Designing a nanobody against a Bacillales HEAT repeat protein

The target is a HEAT repeat domain-containing protein from Bacillales, and the sequence used here may be just one domain of it. The site spans several helical segments and their neighbouring loops, including stretches near both ends of the chain.

Target sequence: MDKVTCIAYLLYKSSKNQDIREKAILLLNGDLSIRDLKKDASIQAHVIIAESLLKKNQIDKDQVQHFAEQFMYLEV

The binder is a 125-residue nanobody, a single antibody domain whose framework carries the loops CDR1, CDR2 and CDR3.

Starting nanobody: AVQLQASGGGFVQPGGSLRLSCAASGFTFSDYNMGWFRQAPGKEREFVSAISSSGEFTYYADSVKGRFTISRDNSKNTVYLQMNSLRAEDTATYYCAAGEASRGFIARPRNVQYWGQGTQVTVSS

All structures and binding effects described here come from computation, and none has been measured. Residues are numbered sequentially along each chain, not by an antibody scheme. Each variant makes its replacements in the incumbent, the best nanobody so far.

1. Binder Asn33 in CDR1 grazes target Asp2, and binder Gly104 in CDR3 brushes target Val4, Leu27, Leu28 and Gly30. What follows from Asn33 to Asp with Gly104 to Ser? Result: The pair is predicted to weaken binding greatly, and no reliable complex emerges. Repulsion from target Asp2 or crowding at binder position 104 could be responsible, but the effects cannot be separated.

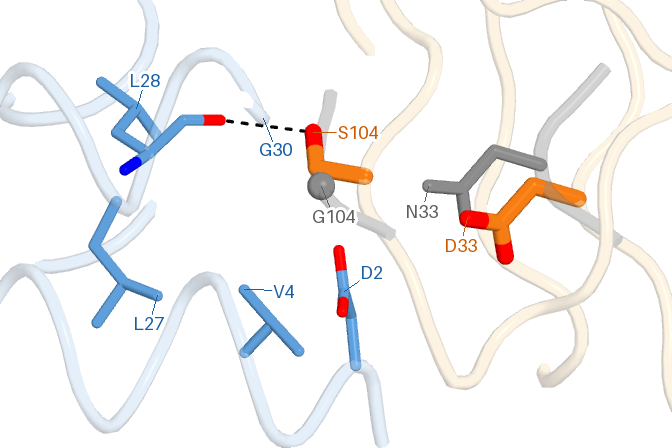
Gly104 to Ser and Asn33 to Asp, with old side chains gray, new ones orange, and target Asp2, Val4, Leu27, Leu28 and Gly30 blue. Each close-up shows one of several predicted models, with close polar atoms joined by dashes; the text goes by what most predictions agree on, which may be fewer bonds.

2. Binder Phe57 in CDR2 rests against target Asp2, Cys6, Lys61, Val64 and Gln65, while Arg103 in CDR3 skims target Gly30. How does Phe57 to Glu with Arg103 to Ala fare? Result: It is a large predicted loss, leaving the nanobody's placement uncertain. Trading a well-packed ring for a charge is the likelier cause, though neither replacement is tested alone.

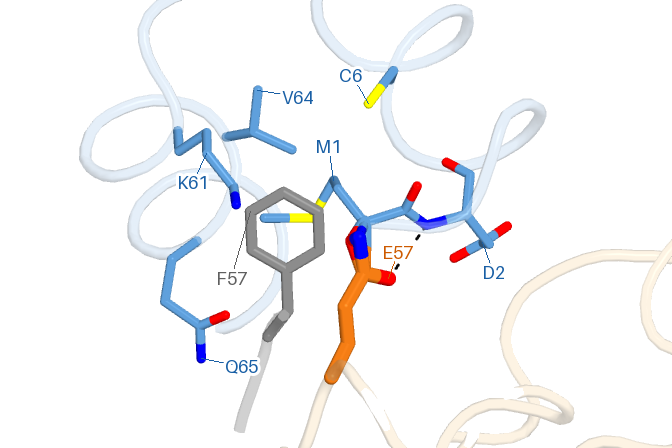
Phe57 to Glu, with target Asp2, Cys6, Lys61, Val64 and Gln65.

3. Glu56 in CDR2 lies against target Lys61 and hydrogen-bonds to it through its own backbone; Ala107 in CDR3 contacts target Met72. What do Glu56 to Ile and Ala107 to Ile do? Result: Together they are expected to hurt. The isoleucines keep those packing partners, but the backbone bond disappears, and binder Arg108 and Arg110 lose their salt bridges to target Glu75. The added hydrophobic bulk apparently fails to repay the polar losses.

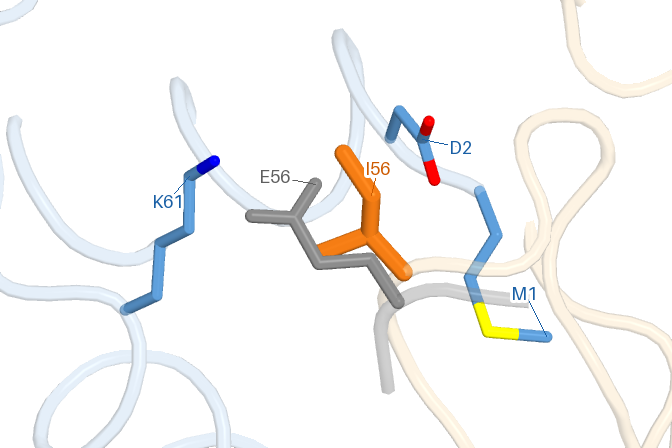
Glu56 to Ile, with target Met1, Asp2 and Lys61.

4. Binder Asn33 only just reaches target Asp2. What is the effect of Asn33 to Tyr? Result: The replacement is predicted to be harmless but no better, so the incumbent stays. The tyrosine hydrogen-bonds to target Asp2 and Thr5, while target Glu69 gains a salt bridge with binder Lys65 and loses contact with binder Tyr59. New bonds need not bring a net gain, perhaps because they replace bonds to water.

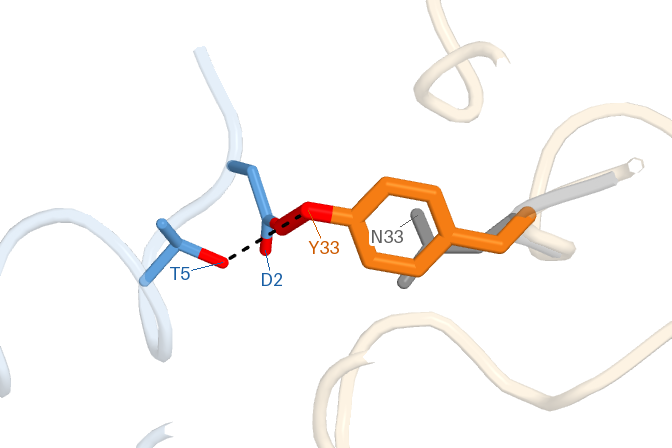
Asn33 to Tyr, with target Asp2 and Thr5.

5. Phe57 to Trp enlarges the binder ring that sits among target Asp2, Cys6, Lys61, Val64 and Gln65. How does binding respond? Result: Little change is predicted, and Phe57 stays. Tryptophan gives up target Asp2 and Cys6, while binder Arg108 gains a hydrogen bond to the backbone of target Leu74. Preserved aromatic packing against the helix may explain the tolerance.

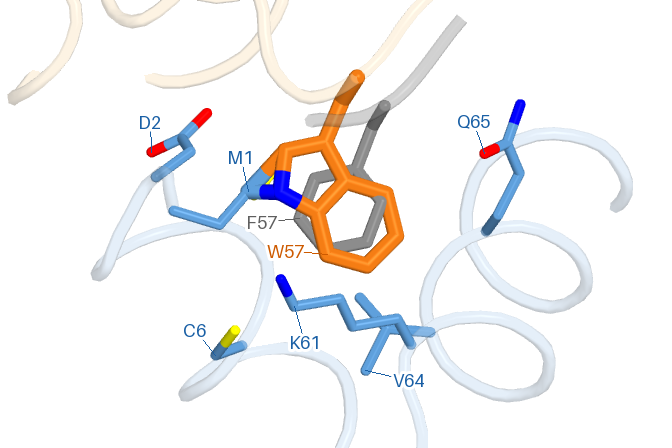
Phe57 to Trp, with target Asp2, Cys6, Lys61, Val64 and Gln65.

6. Tyr59 in CDR2 lies along target Gln65, Ala68, Glu69 and Met72, and binder Asn33 grazes target Asp2. What comes of Asn33 to Phe with Tyr59 to Phe? Result: There is neither a predicted gain nor a loss, and the pair is not kept. Phe59 has the same partners, Phe33 skims target Thr5, and binder Glu56 now sits near the like-charged target Asp2. The hydroxyl at 59 seems unnecessary for packing.

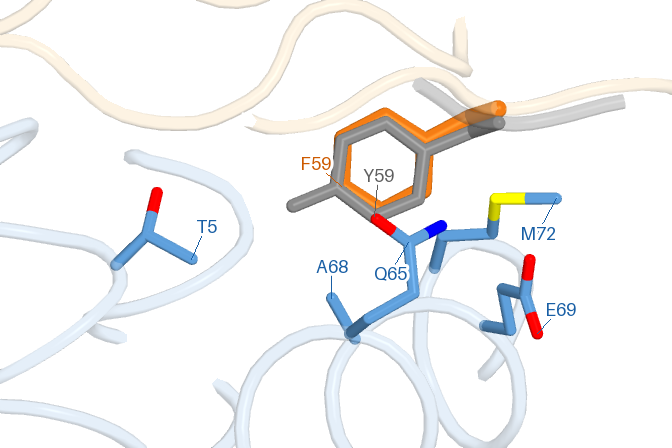
Tyr59 to Phe, with target Gln65, Ala68, Glu69 and Met72.

7. Arg108 in CDR3 forms salt bridges with target Asp31 and Glu75 and hydrogen-bonds to the backbone of target Asn29. Does Arg108 to Lys change anything? Result: The swap is predicted to be harmless, without displacing the incumbent. On the target, lysine leaves Asp31 and Asn29 but keeps Glu75, meets Tyr73 and bonds to the Leu74 backbone. These new contacts plausibly offset the old ones.

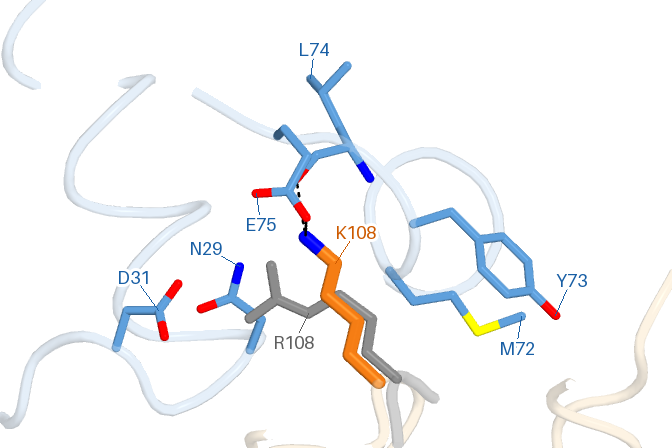
Arg108 to Lys, with target Asn29, Asp31, Tyr73, Leu74 and Glu75.

8. Binder Tyr59 covers target Gln65, Ala68, Glu69 and Met72. What does Tyr59 to Ala do? Result: It is predicted to weaken binding. Alanine reaches only target Met72, and binder Asn111 loses its hydrogen bond to the backbone of target Asn29. A ring probably suits this position because it can span successive turns of the target helix.

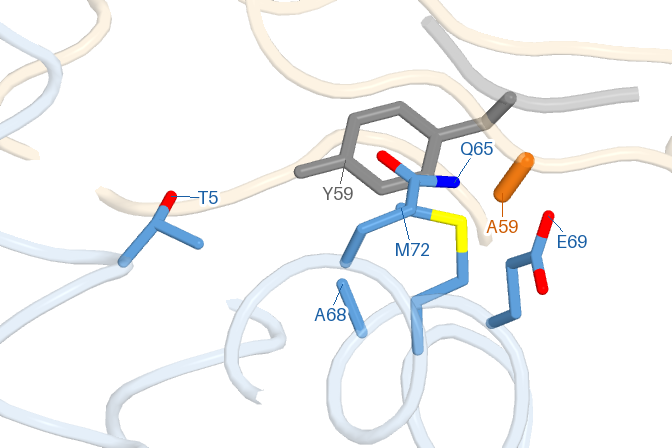
Tyr59 to Ala, with target Gln65, Ala68, Glu69 and Met72.

9. The backbone of Thr58 in CDR2 hydrogen-bonds to target Gln65, beside the patch that binder Tyr59 covers. What happens with Thr58 to Gln and Tyr59 to Phe? Result: The pair is predicted to strengthen binding, and this variant becomes the incumbent. Both positions keep their partners, and binder Glu56 comes close to target Asp2, so the contacts do not explain the gain. Neither replacement can take sole credit here.

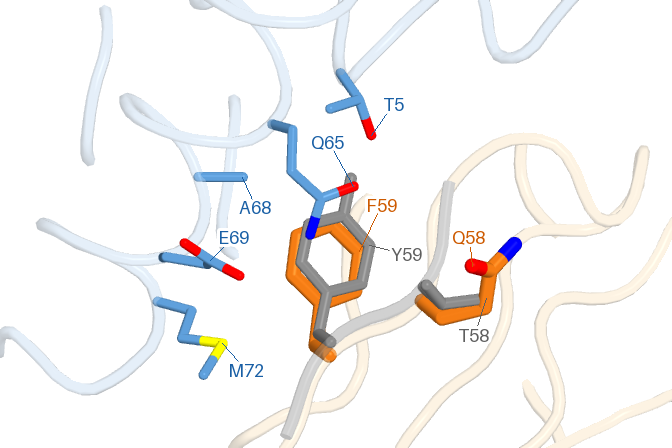
Tyr59 to Phe and Thr58 to Gln, with target Gln65, Ala68, Glu69 and Met72.

10. In the new incumbent, Ser54 in CDR2 hydrogen-bonds to target Asp2 through backbone and side chain, and the backbone of binder Gln58 bonds to target Gln65. How does Ser54 to Asp with Gln58 to Thr compare? Result: This is a predicted loss. Thr58 keeps the backbone bond, but Asp54 merely brushes target Met1, and binder Ser52 and Ser53 lose their hydrogen bonds to target Asp2. Repulsion between the aspartates is a likely cause, although the reversal at 58 may contribute.

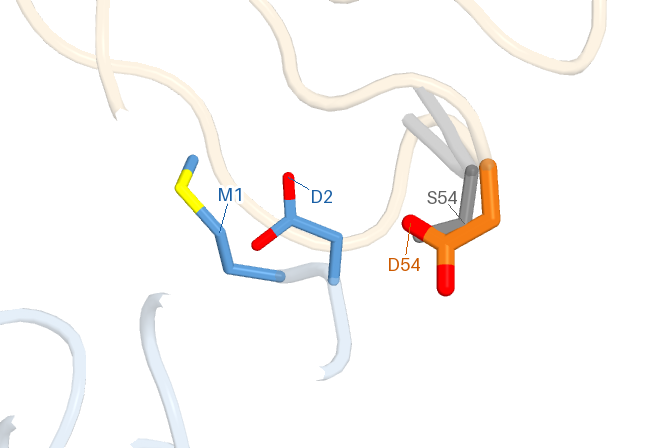
Ser54 to Asp, with target Met1 and Asp2.

11. Ser53 in CDR2 hydrogen-bonds to target Asp2, and binder Gly104 lightly touches target Val4, Leu27, Leu28 and Gly30. What about Ser53 to Arg with Gly104 to Phe? Result: The combination is expected to hurt badly, and the complex cannot be modelled with confidence. Either large side chain might obstruct a close approach, and arginine also removes the serine's bonding hydroxyl.

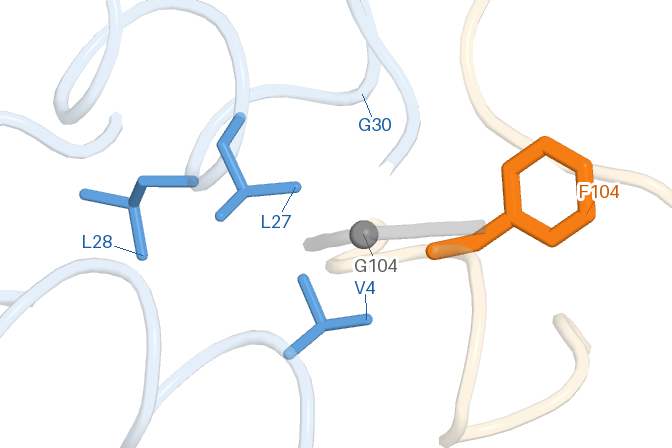
Gly104 to Phe, with target Val4, Leu27, Leu28 and Gly30.

12. Binder Glu56 now rests against target Lys61 in a salt bridge, with the like-charged target Asp2 nearby. What does shortening it, Glu56 to Asp, do? Result: The replacement is predicted to be helpful and joins the incumbent. Aspartate keeps the same relationships, while binder Ser52 stops packing against target Asp2. A shorter, less flexible acid may hold the salt bridge at lower cost, but the contacts show no clear reason.

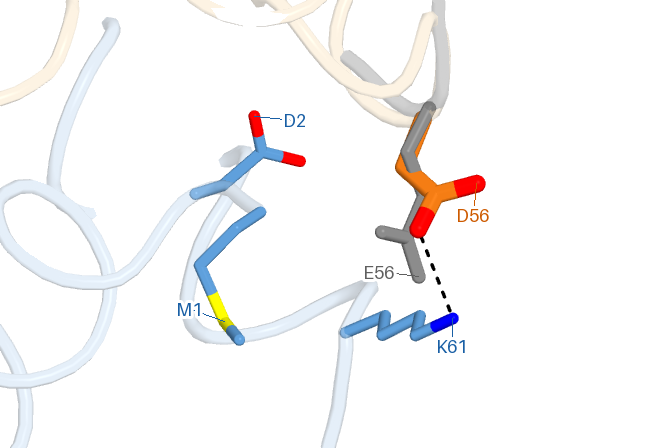
Glu56 to Asp, with target Met1, Asp2 and Lys61.

13. In CDR3, Ser102 grazes target Val4 and Asn111 hydrogen-bonds to the backbone of target Asn29. How do Ser102 to Glu and Asn111 to Phe fare? Result: They are predicted to be harmful together. Glu102 remains marginal, and Phe111 lies against target Asn29, Gly30 and Asp31 without the hydrogen bond. Binder Arg108 loses target Asn29, and binder Arg110 loses its salt bridge to target Glu75, suggesting that the ring disturbs a polar network.

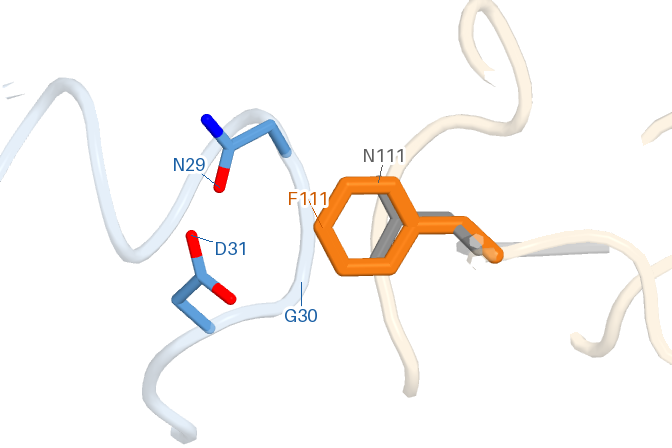
Asn111 to Phe, with target Asn29, Gly30 and Asp31.

14. Binder Phe59 contacts target Gln65, Ala68, Glu69 and Met72. What happens when Phe59 to Tyr puts the hydroxyl back? Result: The reversal is predicted to weaken binding. The ring loses target Gln65, and binder Arg108 loses its bonds to the backbone of target Asn29 and Leu74, although binder Asp56 and Phe57 pick up target Met1. This isolates a preference for phenylalanine in the current incumbent, possibly because the hydroxyl shifts how the nanobody sits.

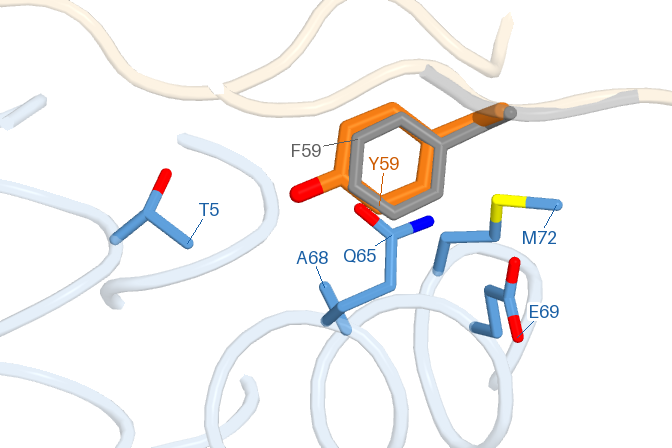
Phe59 to Tyr, with target Gln65, Ala68, Glu69 and Met72.

15. Binder Ser53 bonds to target Asp2 through both backbone and hydroxyl. What is the effect of Ser53 to Ile? Result: It is expected to hurt. Isoleucine loses those bonds and only skims target Met1, and binder Ser54 loses its backbone bond to target Asp2. A branched, nonpolar side chain probably keeps the loop from closing around the acid.

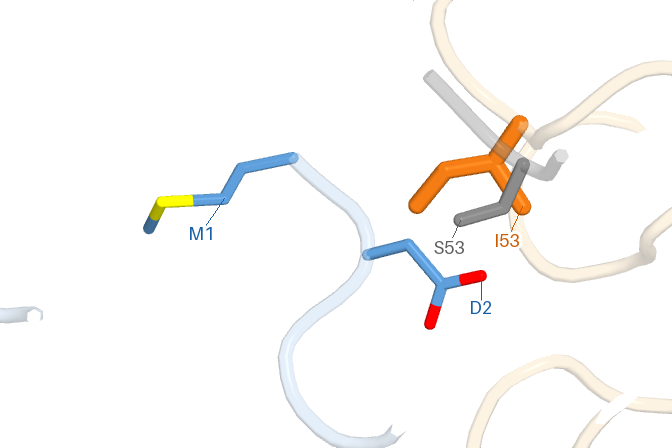
Ser53 to Ile, with target Met1 and Asp2.

16. Phe105 in CDR3 makes a backbone-to-backbone hydrogen bond with target Leu28 and leans on target Met72. How does Phe105 to Leu compare? Result: It brings a predicted gain and is carried forward. Leucine keeps the backbone bond and packs against target Leu28 instead of Met72, while binder Phe57 gains contact with target Thr5. The smaller hydrophobic side chain may let the surfaces settle together more closely.

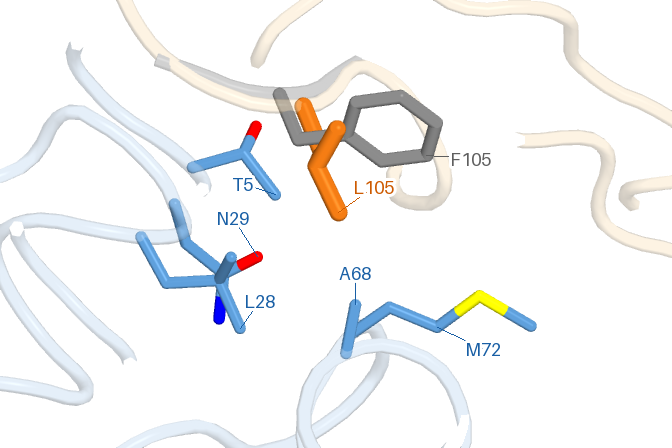
Phe105 to Leu, with target Thr5, Leu28 and Met72.

17. Ser52 in CDR2 hydrogen-bonds to target Asp2. What follows from Ser52 to Met? Result: The replacement is predicted to be harmful. Methionine touches target Asp2 without bonding to it. Binder Asp56 and Phe57 lose packing against target Lys61 and Thr5 respectively, though binder Leu105 gains target Met72. Nonpolar contact seems a poor substitute for a hydroxyl beside this acid.

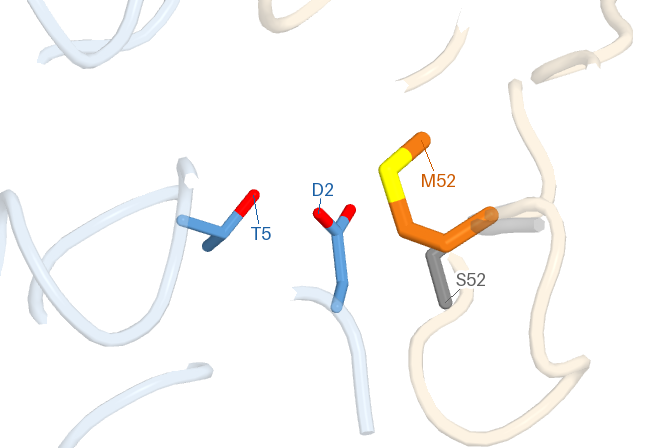
Ser52 to Met, with target Asp2 and Thr5.

18. Binder Ser54 offers its backbone and hydroxyl to target Asp2. What does Ser54 to Leu do? Result: A large loss is predicted. Leucine finds no lasting contact, and binder Ser52 and Ser53 also lose their hydrogen bonds to target Asp2. New contacts from binder Asp56 to target Met1, Asp2 and Lys61 do not compensate, which suggests that the serines work as a unit.

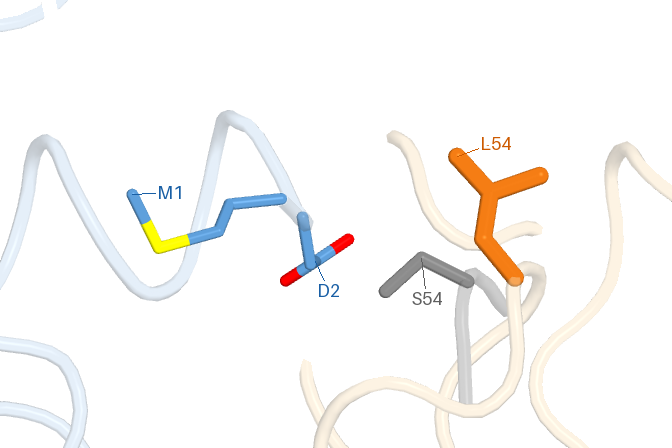
Ser54 to Leu, with target Met1 and Asp2.

19. Binder Gly104 brushes target Val4 and the target stretch from Leu27 to Gly30. How does Gly104 to Arg fare on its own? Result: It is predicted to weaken binding sharply. Arginine only grazes target Leu28, Asn29 and Gly30, and CDR2 loses some contact with target Asp2, Thr5 and Lys61. There is probably little room for a side chain here, a reading that also fits the paired variants carrying serine or phenylalanine.

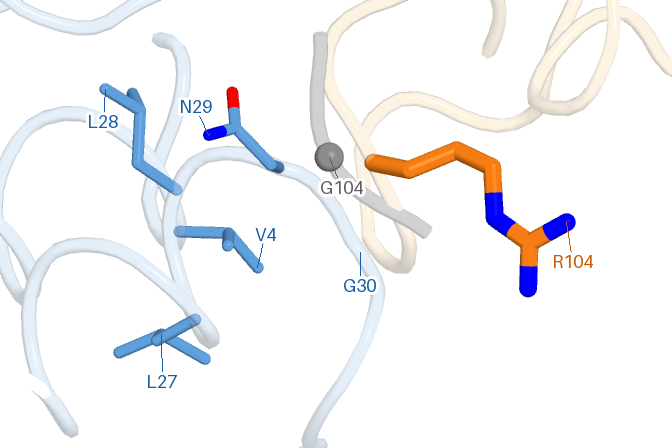
Gly104 to Arg, with target Val4, Leu27, Leu28, Asn29 and Gly30.

The best design overall is variant 16, which carries Glu56 to Asp, Thr58 to Gln, Tyr59 to Phe and Phe105 to Leu. It is predicted to bind far better than the starting nanobody, and its interface is modelled with confidence.

Final nanobody: AVQLQASGGGFVQPGGSLRLSCAASGFTFSDYNMGWFRQAPGKEREFVSAISSSGDFQFYADSVKGRFTISRDNSKNTVYLQMNSLRAEDTATYYCAAGEASRGLIARPRNVQYWGQGTQVTVSS

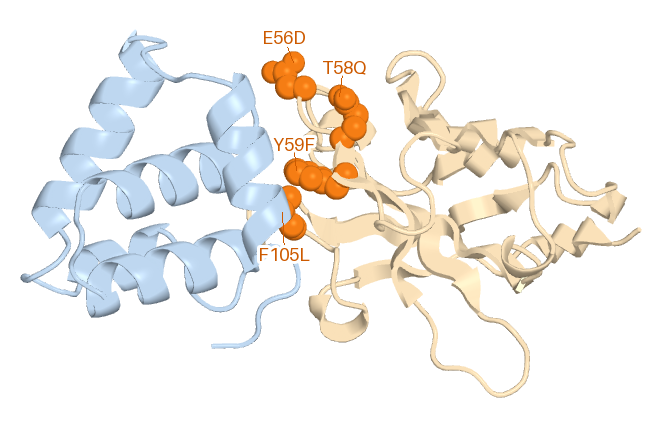
The whole final complex, with the target pale blue, the binder pale orange and the side chains that differ from the start as orange spheres.

What does this target want from a binder? In CDR2, the predictions favor small hydrogen-bonding side chains, Ser52, Ser53 and Ser54, around target Asp2, and a short acid at 56 facing target Lys61. They favor aromatic rings at 57 and 59 along the target surface from Lys61 to Met72, with tryptophan tolerated at 57 and phenylalanine preferred at 59. Binder Gln58 bonds through its backbone, and the value of its side chain is never isolated.

In CDR3, the predictions favor glycine at 104, leucine at 105 against target Leu28, positive charges at 108 and 110 for target Asp31 and Glu75, and asparagine at 111 for the backbone of target Asn29. Binder Ala107 and framework Phe47 cover target Met72 and Tyr73, although binder positions 47 and 110 are never varied.

The predictions argue against bulky replacements for the serines, any of the tested side chains at 104, and removing the ring at 59. On the weaker evidence of paired replacements, they also disfavor acids at 54 or 57 and larger hydrophobic groups at 56, 107 or 111. Overall, they favor modest adjustments of size and polarity that leave the polar networks intact.